# Fitting a minibinder to a HIRAN domain-containing protein

A surface that mixes hydrocarbon with charge makes competing demands on a binder: nonpolar groups need covering, while polar groups that lose their water need new partners. The site studied here, on a HIRAN domain-containing protein from Mobiluncus, posed that problem along an exposed strand edge and the helices and loops around it. All structures and binding outcomes described here were predicted by computer, not measured.

Target sequence: MGFMKKLGKAIEKAAKEAEKQSKQNAKQNARLEMEANPEAFTIAGASYRQSAFRQFAKESGCDRSGKRIRVKVVLMPEPDNPKDPDAIAVFTPRMQQLGYIPADMTAYIHAKIPPINRKQTWKITATAELYWWKNLYLVNIWS

Starting binder, 78 residues: SSALDTARELVEKLEEAGFDDASDDEKQELVDKSAIEIAVSNPDIPWLQVKLTRDDDGNIKIVIVDFEDGSVVTVTFS

Backbone model:
Amino acid sequence: MGFMKKLGKAIEKAAKEAEKQSKQNAKQNARLEMEANPEAFTIAGASYRQSAFRQFAKESGCDRSGKRIRVKVVLMPEPDNPKDPDAIAVFTPRMQQLGYIPADMTAYIHAKIPPINRKQTWKITATAELYWWKNLYLVNIWS
Amino acid sequence: SSALDTARELVEKLEEAGFDDASDDEKQELVDKSAIEIAVSNPDIPWLQVKLTRDDDGNIKIVIVDFEDGSVVTVTFS
Repeated sequence: MGFMKKLGKAIEKAAKEAEKQSKQNAKQNARLEMEANPEAFTIAGASYRQSAFRQFAKESGCDRSGKRIRVKVVLMPEPDNPKDPDAIAVFTPRMQQLGYIPADMTAYIHAKIPPINRKQTWKITATAELYWWKNLYLVNIWS
Repeated sequence: SSALDTARELVEKLEEAGFDDASDDEKQELVDKSAIEIAVSNPDIPWLQVKLTRDDDGNIKIVIVDFEDGSVVTVTFS
């Protein structure tokens, strides 16, 4: 039996489990909401990465008017970072680095990861806003 | 959309990409690429994670998390 046929059967099983899982997820979501969910924050280190930002802005149609363009970014942990093992790097969908999650926000992001996924390298996509402010491009991540 | 709807879209993308015939290393890359494509094409999903892992018997698990409604779907092959 091929993998995709097995996956199709597993999805039908998962549909039944998703309803049962709903109560457990509600408890987890209440805990995450209690940890305060900021509406938006600016990523750190953008000033050092403006060549990646310029390419991202061209691809996303972001000009220098200050108009905010809705984009997707990819978050990846750096557990081997000797200065901060909780650090989370931020990339474009083409995997060019834009910066880092601010150090005071990394605990919030790590808390979103289900326990089964926390022990390994993970990737999360997030909705963000790309814009020009004064003399550089910036990205804000929405919760 | 729910994690279950994401799982259905993921199956279609992985089938089209030849997931069944890919090597183990390529399978992980296909999952990562497909997850990013789904997120880019679905503006209403604010946060999305898709992760491929294996259990002790080598069976593939795919965990899908949609953070908007807190949906988590774990697909395990047995």

In the starting model, the binder's first strand ran along the target's Thr125, with binder Trp47 nestled among target residues including Leu75, Ile109, Ile124 and Trp142. The binder's second helix lay over target Val74 and Pro93, and its first helix met the target's N-terminal helix. Each step changed the best design so far and was compared with it.

## The second helix and nearby contacts

Step 1 combined I36Q and F77W. Binder Ile36, in the second helix, had rested on target Val74 and Pro93, and Phe77, in the third strand, on target Phe3 and Leu7. The variant was predicted to bind worse and was dropped. It had no reliable pose from which to read contacts. A polar amide may have suited the first patch poorly, or the larger indole may have crowded the second.

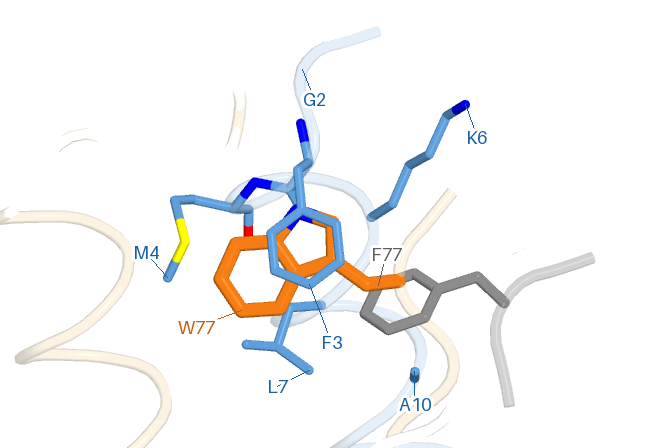
F77W, overlaid on the earlier design's pose near target Phe3 and Leu7, with the old side chain gray, the new one orange and target residues blue. Each close-up shows one of several predicted models, with close polar atoms joined by dashes; a bond that most other predictions lack is treated as absent in the text.

Step 2 introduced A39H and P43I. Binder Ala39, in the second helix, had touched target Thr125, and the backbone of Pro43, in the following loop, had hydrogen-bonded to target Arg70. The modelled interface deteriorated sharply, and the pair was discarded. The binder could not be placed with confidence. Histidine may have needed more room than alanine left, or the loop may have depended on proline's rigidity.

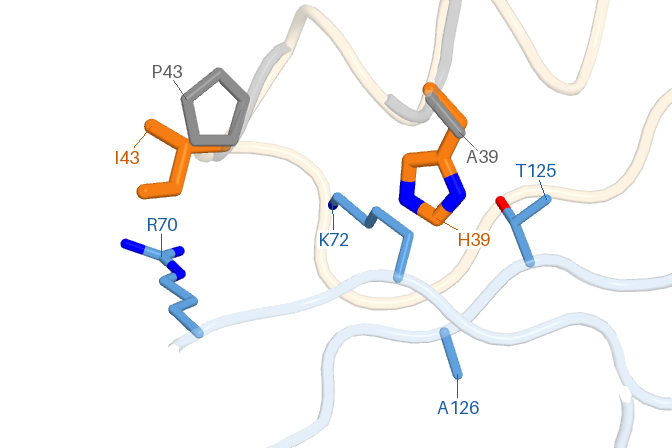
A39H and P43I, overlaid on the earlier design's pose near target Arg70, Lys72 and Thr125.

Step 3 tried I36H and F77M, again replacing the binder's contacts with target Val74 and Pro93 and with Phe3 and Leu7. This variant was predicted to bind far worse, so the starting design stayed. No dependable pose emerged. A polar ring in place of isoleucine was a plausible cause, but the two changes could not be separated.

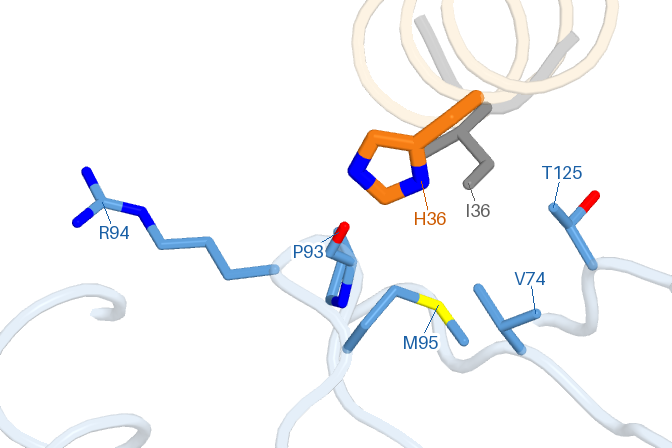
I36H, overlaid on the earlier design's pose near target Val74, Pro93 and Met95.

## The first strand and the outlying patches

Step 4 made the single change Q49M in the first strand, where binder Gln49 had hydrogen-bonded to target Asn117 and lain against Ile124. The modelled interface improved, and this became the best design so far. Met49 touched target Ile113, Trp122 and Ile124, while binder Lys51 and Val63 also gained contact with Trp122. A flexible nonpolar chain probably matched this hydrophobic cluster well enough to outweigh the lost hydrogen bond.

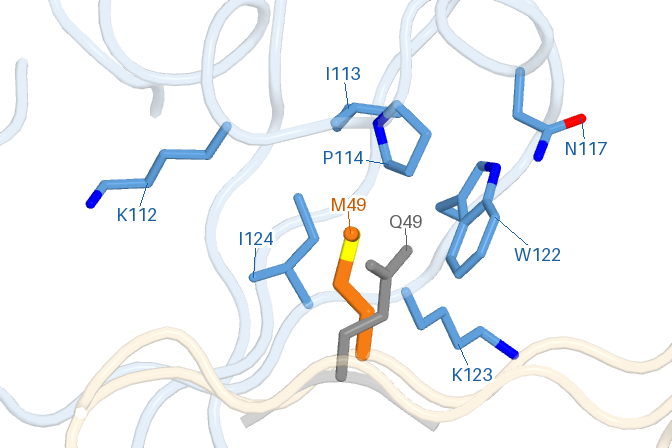
Q49M among target Ile113, Asn117, Trp122 and Ile124.

In step 5, F19Y added a hydroxyl to a binder loop residue that lay against target Phe3 and Met4. Predicted binding was essentially unchanged, and phenylalanine was retained. Tyr19 touched the same two residues, suggesting that the ring did the work and the hydroxyl added little. Elsewhere, binder Asn42 lost a backbone hydrogen bond to target Lys72, and Val63 lost contact with Trp122.

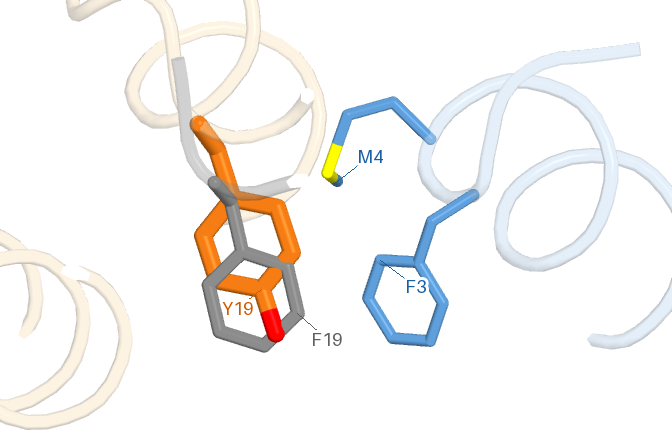
F19Y beside target Phe3 and Met4.

Step 6 tested I36Y alone, at the binder position covering target Val74 and Pro93. The change was expected to reduce affinity and was rejected. The pose again became uncertain, but this time position 36 alone was responsible. The patch seemed to prefer a compact aliphatic side chain to larger or more polar ones.

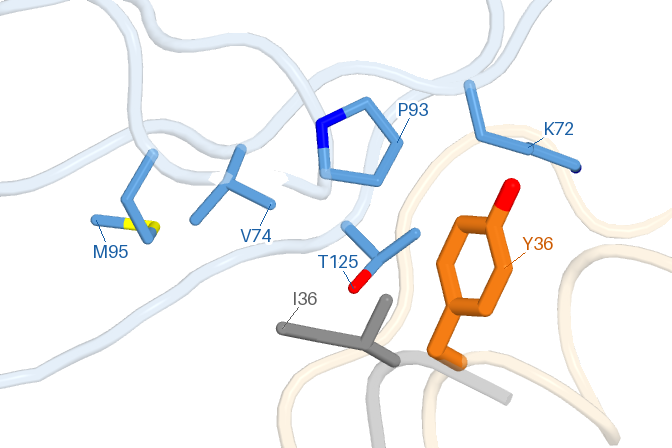
I36Y near target Val74, Pro93 and Thr125.

Step 7 made S78N at the binder's C-terminus, where serine had only grazed target Lys6. The variant was predicted to bind about as well and was not kept. Asn78 found no lasting partner, as might be expected at the fringe of a site. Binder Trp47 gained a hydrogen bond to the backbone of target Trp142, while Met49, Lys51 and Val63 lost contact with Trp122, shifts with no obvious link to the change.

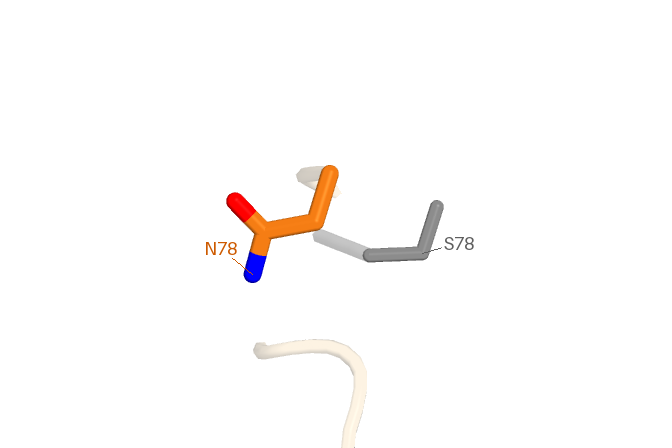
S78N, with no target residue close enough to be drawn.

Step 8 paired R8Y with V63E. Binder Arg8, in the first helix, had leaned on target Ile11, and Val63, in the second strand, on Trp122. The modelled interface held level, and neither change was adopted. Tyr8 merely brushed target Gly8, Glu63 scarcely reached Trp122, and the backbone bond from binder Asn42 to target Lys72 disappeared. The original contacts probably contributed little.

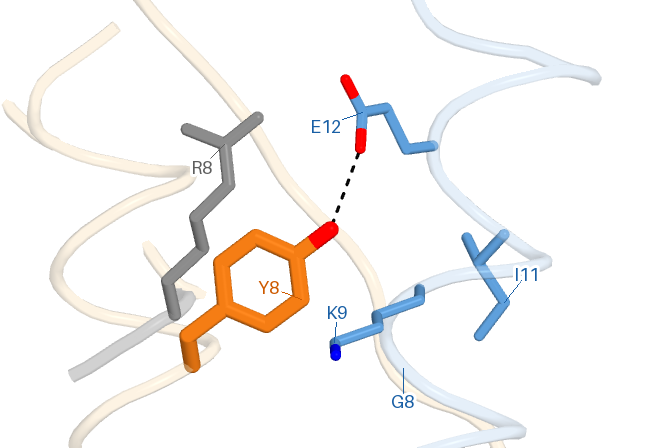
R8Y near target Gly8, Ile11 and Glu12.

Step 9 combined I36E with K51I. Binder Ile36 had covered target Val74 and Pro93, while Lys51, in the first strand, had hydrogen-bonded to target Gln120 and touched Trp122. The modelled interface deteriorated, and both changes were set aside. No trustworthy pose was obtained. A carboxylate on the nonpolar patch would fit the earlier trouble at position 36, but the effect of Ile51 remained unknown.

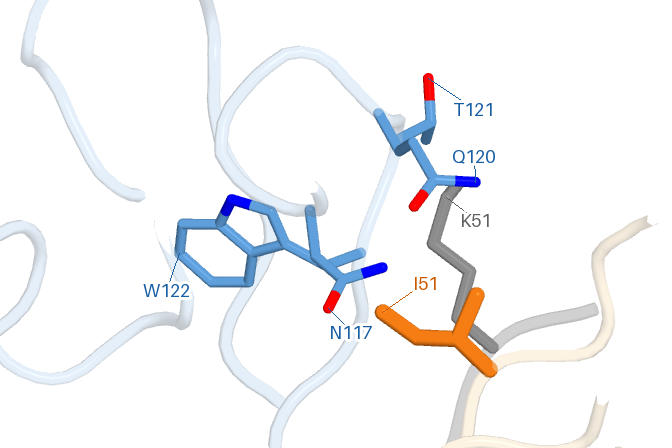
K51I near target Asn117, Gln120 and Trp122.

## Along the strand edge

Step 10 made P46N, just before the binder's first strand, where proline had shared a backbone hydrogen bond with target Thr127. This change was expected to enhance affinity and joined Q49M in the best design so far. Asn46 kept the backbone bond, packed against Thr127 and added hydrogen bonds to target Arg70 and Thr127. Binder Ala39 gained a backbone bond to target Lys72, although Leu48 lost one to Thr125, and Met49 and Lys51 slipped off Trp122. The benefit likely came from an amide that could engage polar neighbors as proline's ring could not.

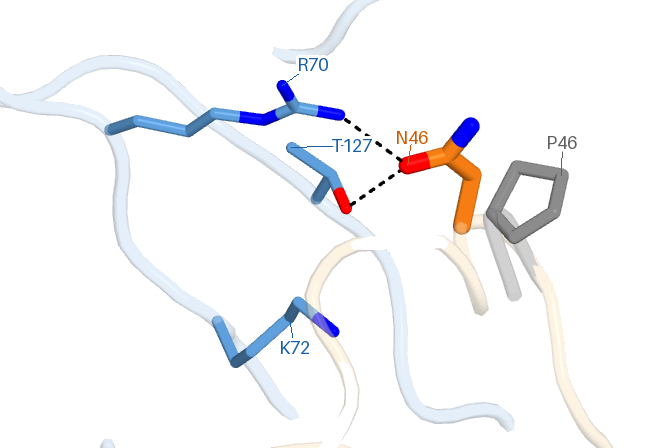
P46N beside target Arg70, Lys72 and Thr127.

Step 11 introduced K51M and E68N. Binder Lys51 had touched target Gln120 and hydrogen-bonded to the backbone of Thr121, whereas Glu68, in a loop, had no persistent contact. The variant was predicted to bind better, and both changes were carried forward. Met51 lay against target Asn117, Gln120 and Trp122, and binder Met49 gained contact with Ile113. Asn68 remained free of the target. Better packing by an uncharged chain was the likelier explanation, though an indirect effect of E68N could not be excluded.

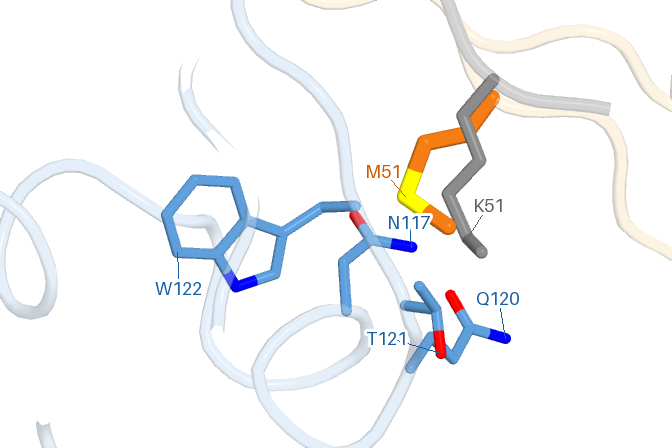
K51M among target Asn117, Gln120, Thr121 and Trp122.

Step 12 replaced two binder phenylalanines through F67L and F77M. Phe67, in a loop, had contacted target Lys112 and Ile124, and Phe77 had contacted Leu7. The modelled interface improved, and this variant became the best design so far. Both new side chains kept the same partners, and binder Val50 gained a backbone hydrogen bond with target Lys123. Slimmer side chains may have let the strands settle together, but neither change could be credited alone. The presence of F77M here also pointed toward I36H as the difficulty in step 3.

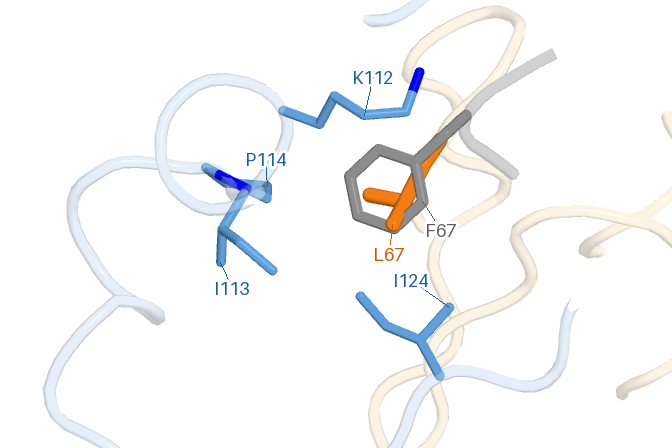
F67L near target Lys112, Pro114 and Ile124.

Step 13 tested M51R, where the binder's methionine had packed against target Asn117, Gln120 and Trp122. The variant was predicted to bind worse, so methionine stayed. Arg51 hydrogen-bonded to Gln120 and still touched Trp122, but no longer reached Asn117. Together with step 11, this suggested that a hydrogen bond did not repay the cost of holding a positive charge here.

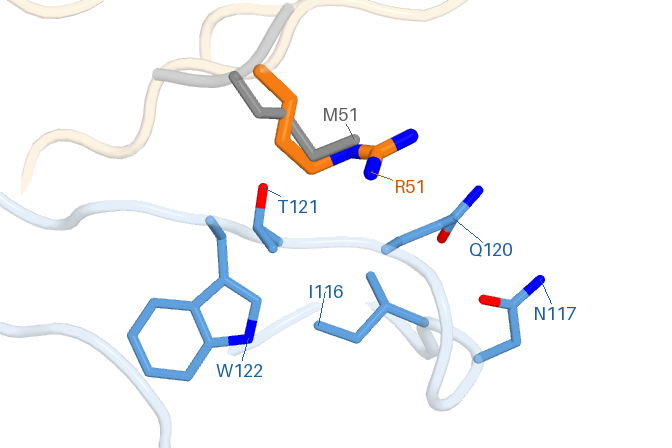
M51R near target Asn117, Gln120 and Trp122.

## The flanks of the site

Step 14 combined V40E and V65T. Binder Val40, in the second helix, had rested on target Lys72 and Pro93, and Val65, in the second strand, on Pro114. Predicted affinity hardly moved, and the pair was left out. Glu40 kept both contacts and formed a salt bridge with target Arg94, while Thr65 only skimmed Pro114. Binder Met49 gained Pro114 but lost Ile124, Trp47 lost Ser143, and Ala39 lost its bond to Lys72. Gains and losses may have cancelled, or the salt bridge may have been worth little in water.

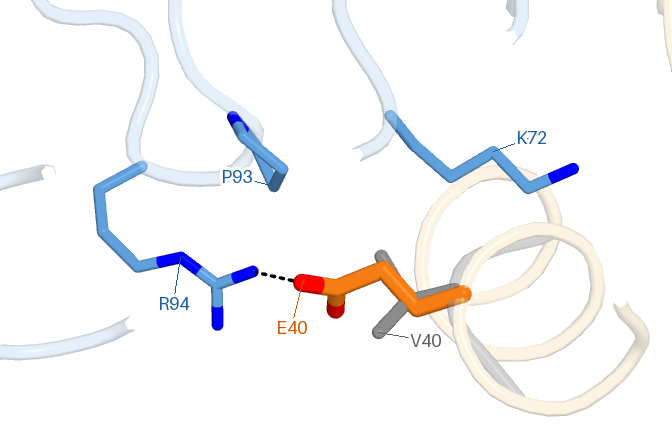
V40E near target Lys72, Pro93 and Arg94.

Step 15 made A3L in the binder's first helix and I62V in its second strand, neither of which had regularly touched the target. The variant was predicted to bind much as before and was not adopted. The new side chains also stayed clear. Binder Met49 gained contact with target Pro114, while Met51 lost Asn117, and Ile45 and Val50 lost backbone bonds, for reasons the contacts did not reveal.

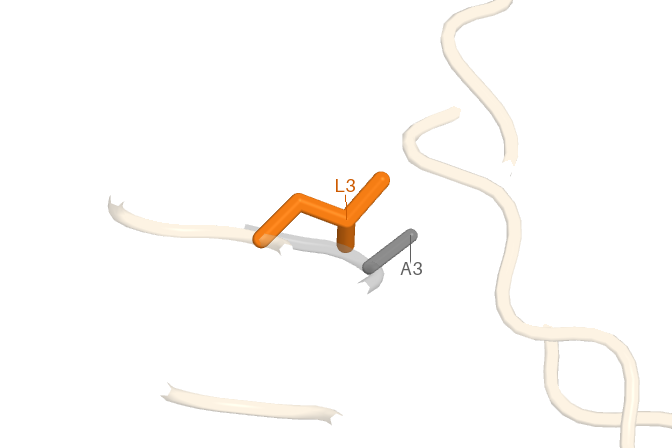
A3L, with no target residue within drawing distance.

Step 16 tried I62V alone, removing a methyl group from a binder residue with no sustained target contact. The modelled interface was no better or worse, and isoleucine remained. Val62 likewise made no contact, which probably explained the indifference.

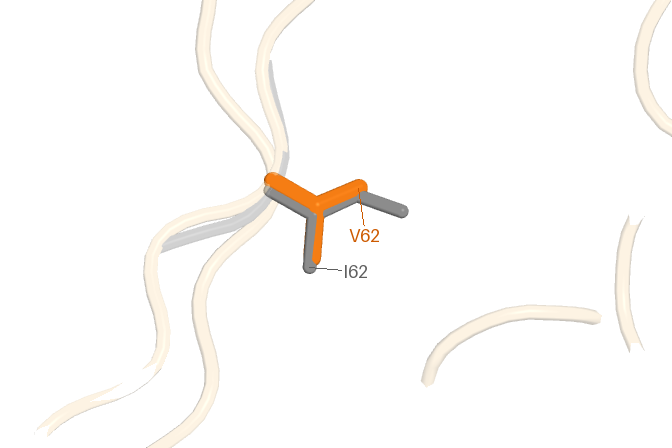
I62V, with no target residue near enough to be shown.

## The assembled interface

The best design overall came from step 12 and carried P46N, Q49M, K51M, F67L, E68N and F77M. It had a confidently modelled interface and was predicted to bind far better than the starting design.

Final binder: SSALDTARELVEKLEEAGFDDASDDEKQELVDKSAIEIAVSNPDINWLMVMLTRDDDGNIKIVIVDLNDGSVVTVTMS

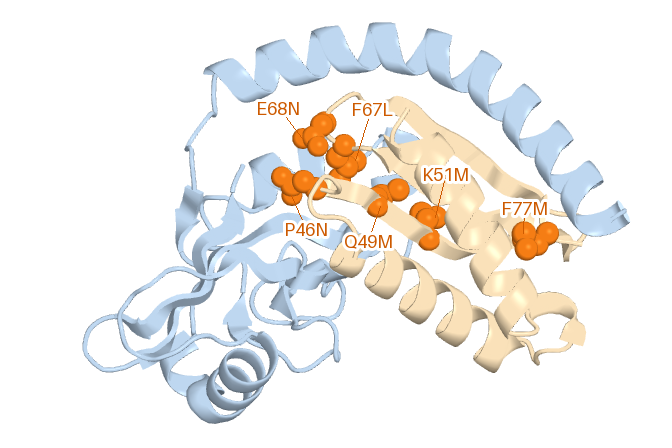
The final complex, with the target pale blue, the binder pale orange and the side chains that differ from the start as orange spheres.

## What this target wants

The predictions favored a binder strand paired with target Lys123, Thr125 and Thr127 through backbone hydrogen bonds. Binder Trp47 made the broadest contact and appeared to anchor it, though it was never varied. Before it, the models favored a polar amide at position 46, beside target Thr127. After it, they favored flexible, uncharged methionines at 49 and 51, covering the region around target Ile113, Asn117, Trp122 and Ile124.

Around that strand, the predictions favored compact, nonpolar Ile36 over target Val74 and Pro93, and, as a pair, Leu67 against target Lys112 and Ile124 with Met77 against Leu7. They argued against tyrosine and probably polar or charged residues at binder position 36, against arginine at 51, and against combining A39H with P43I. Changes at the fringe or away from the target brought no predicted gain on their own, and the variant with an extra salt bridge did no better. The models rewarded hydrogen bonds where the surface was polar, and close nonpolar packing where it was not.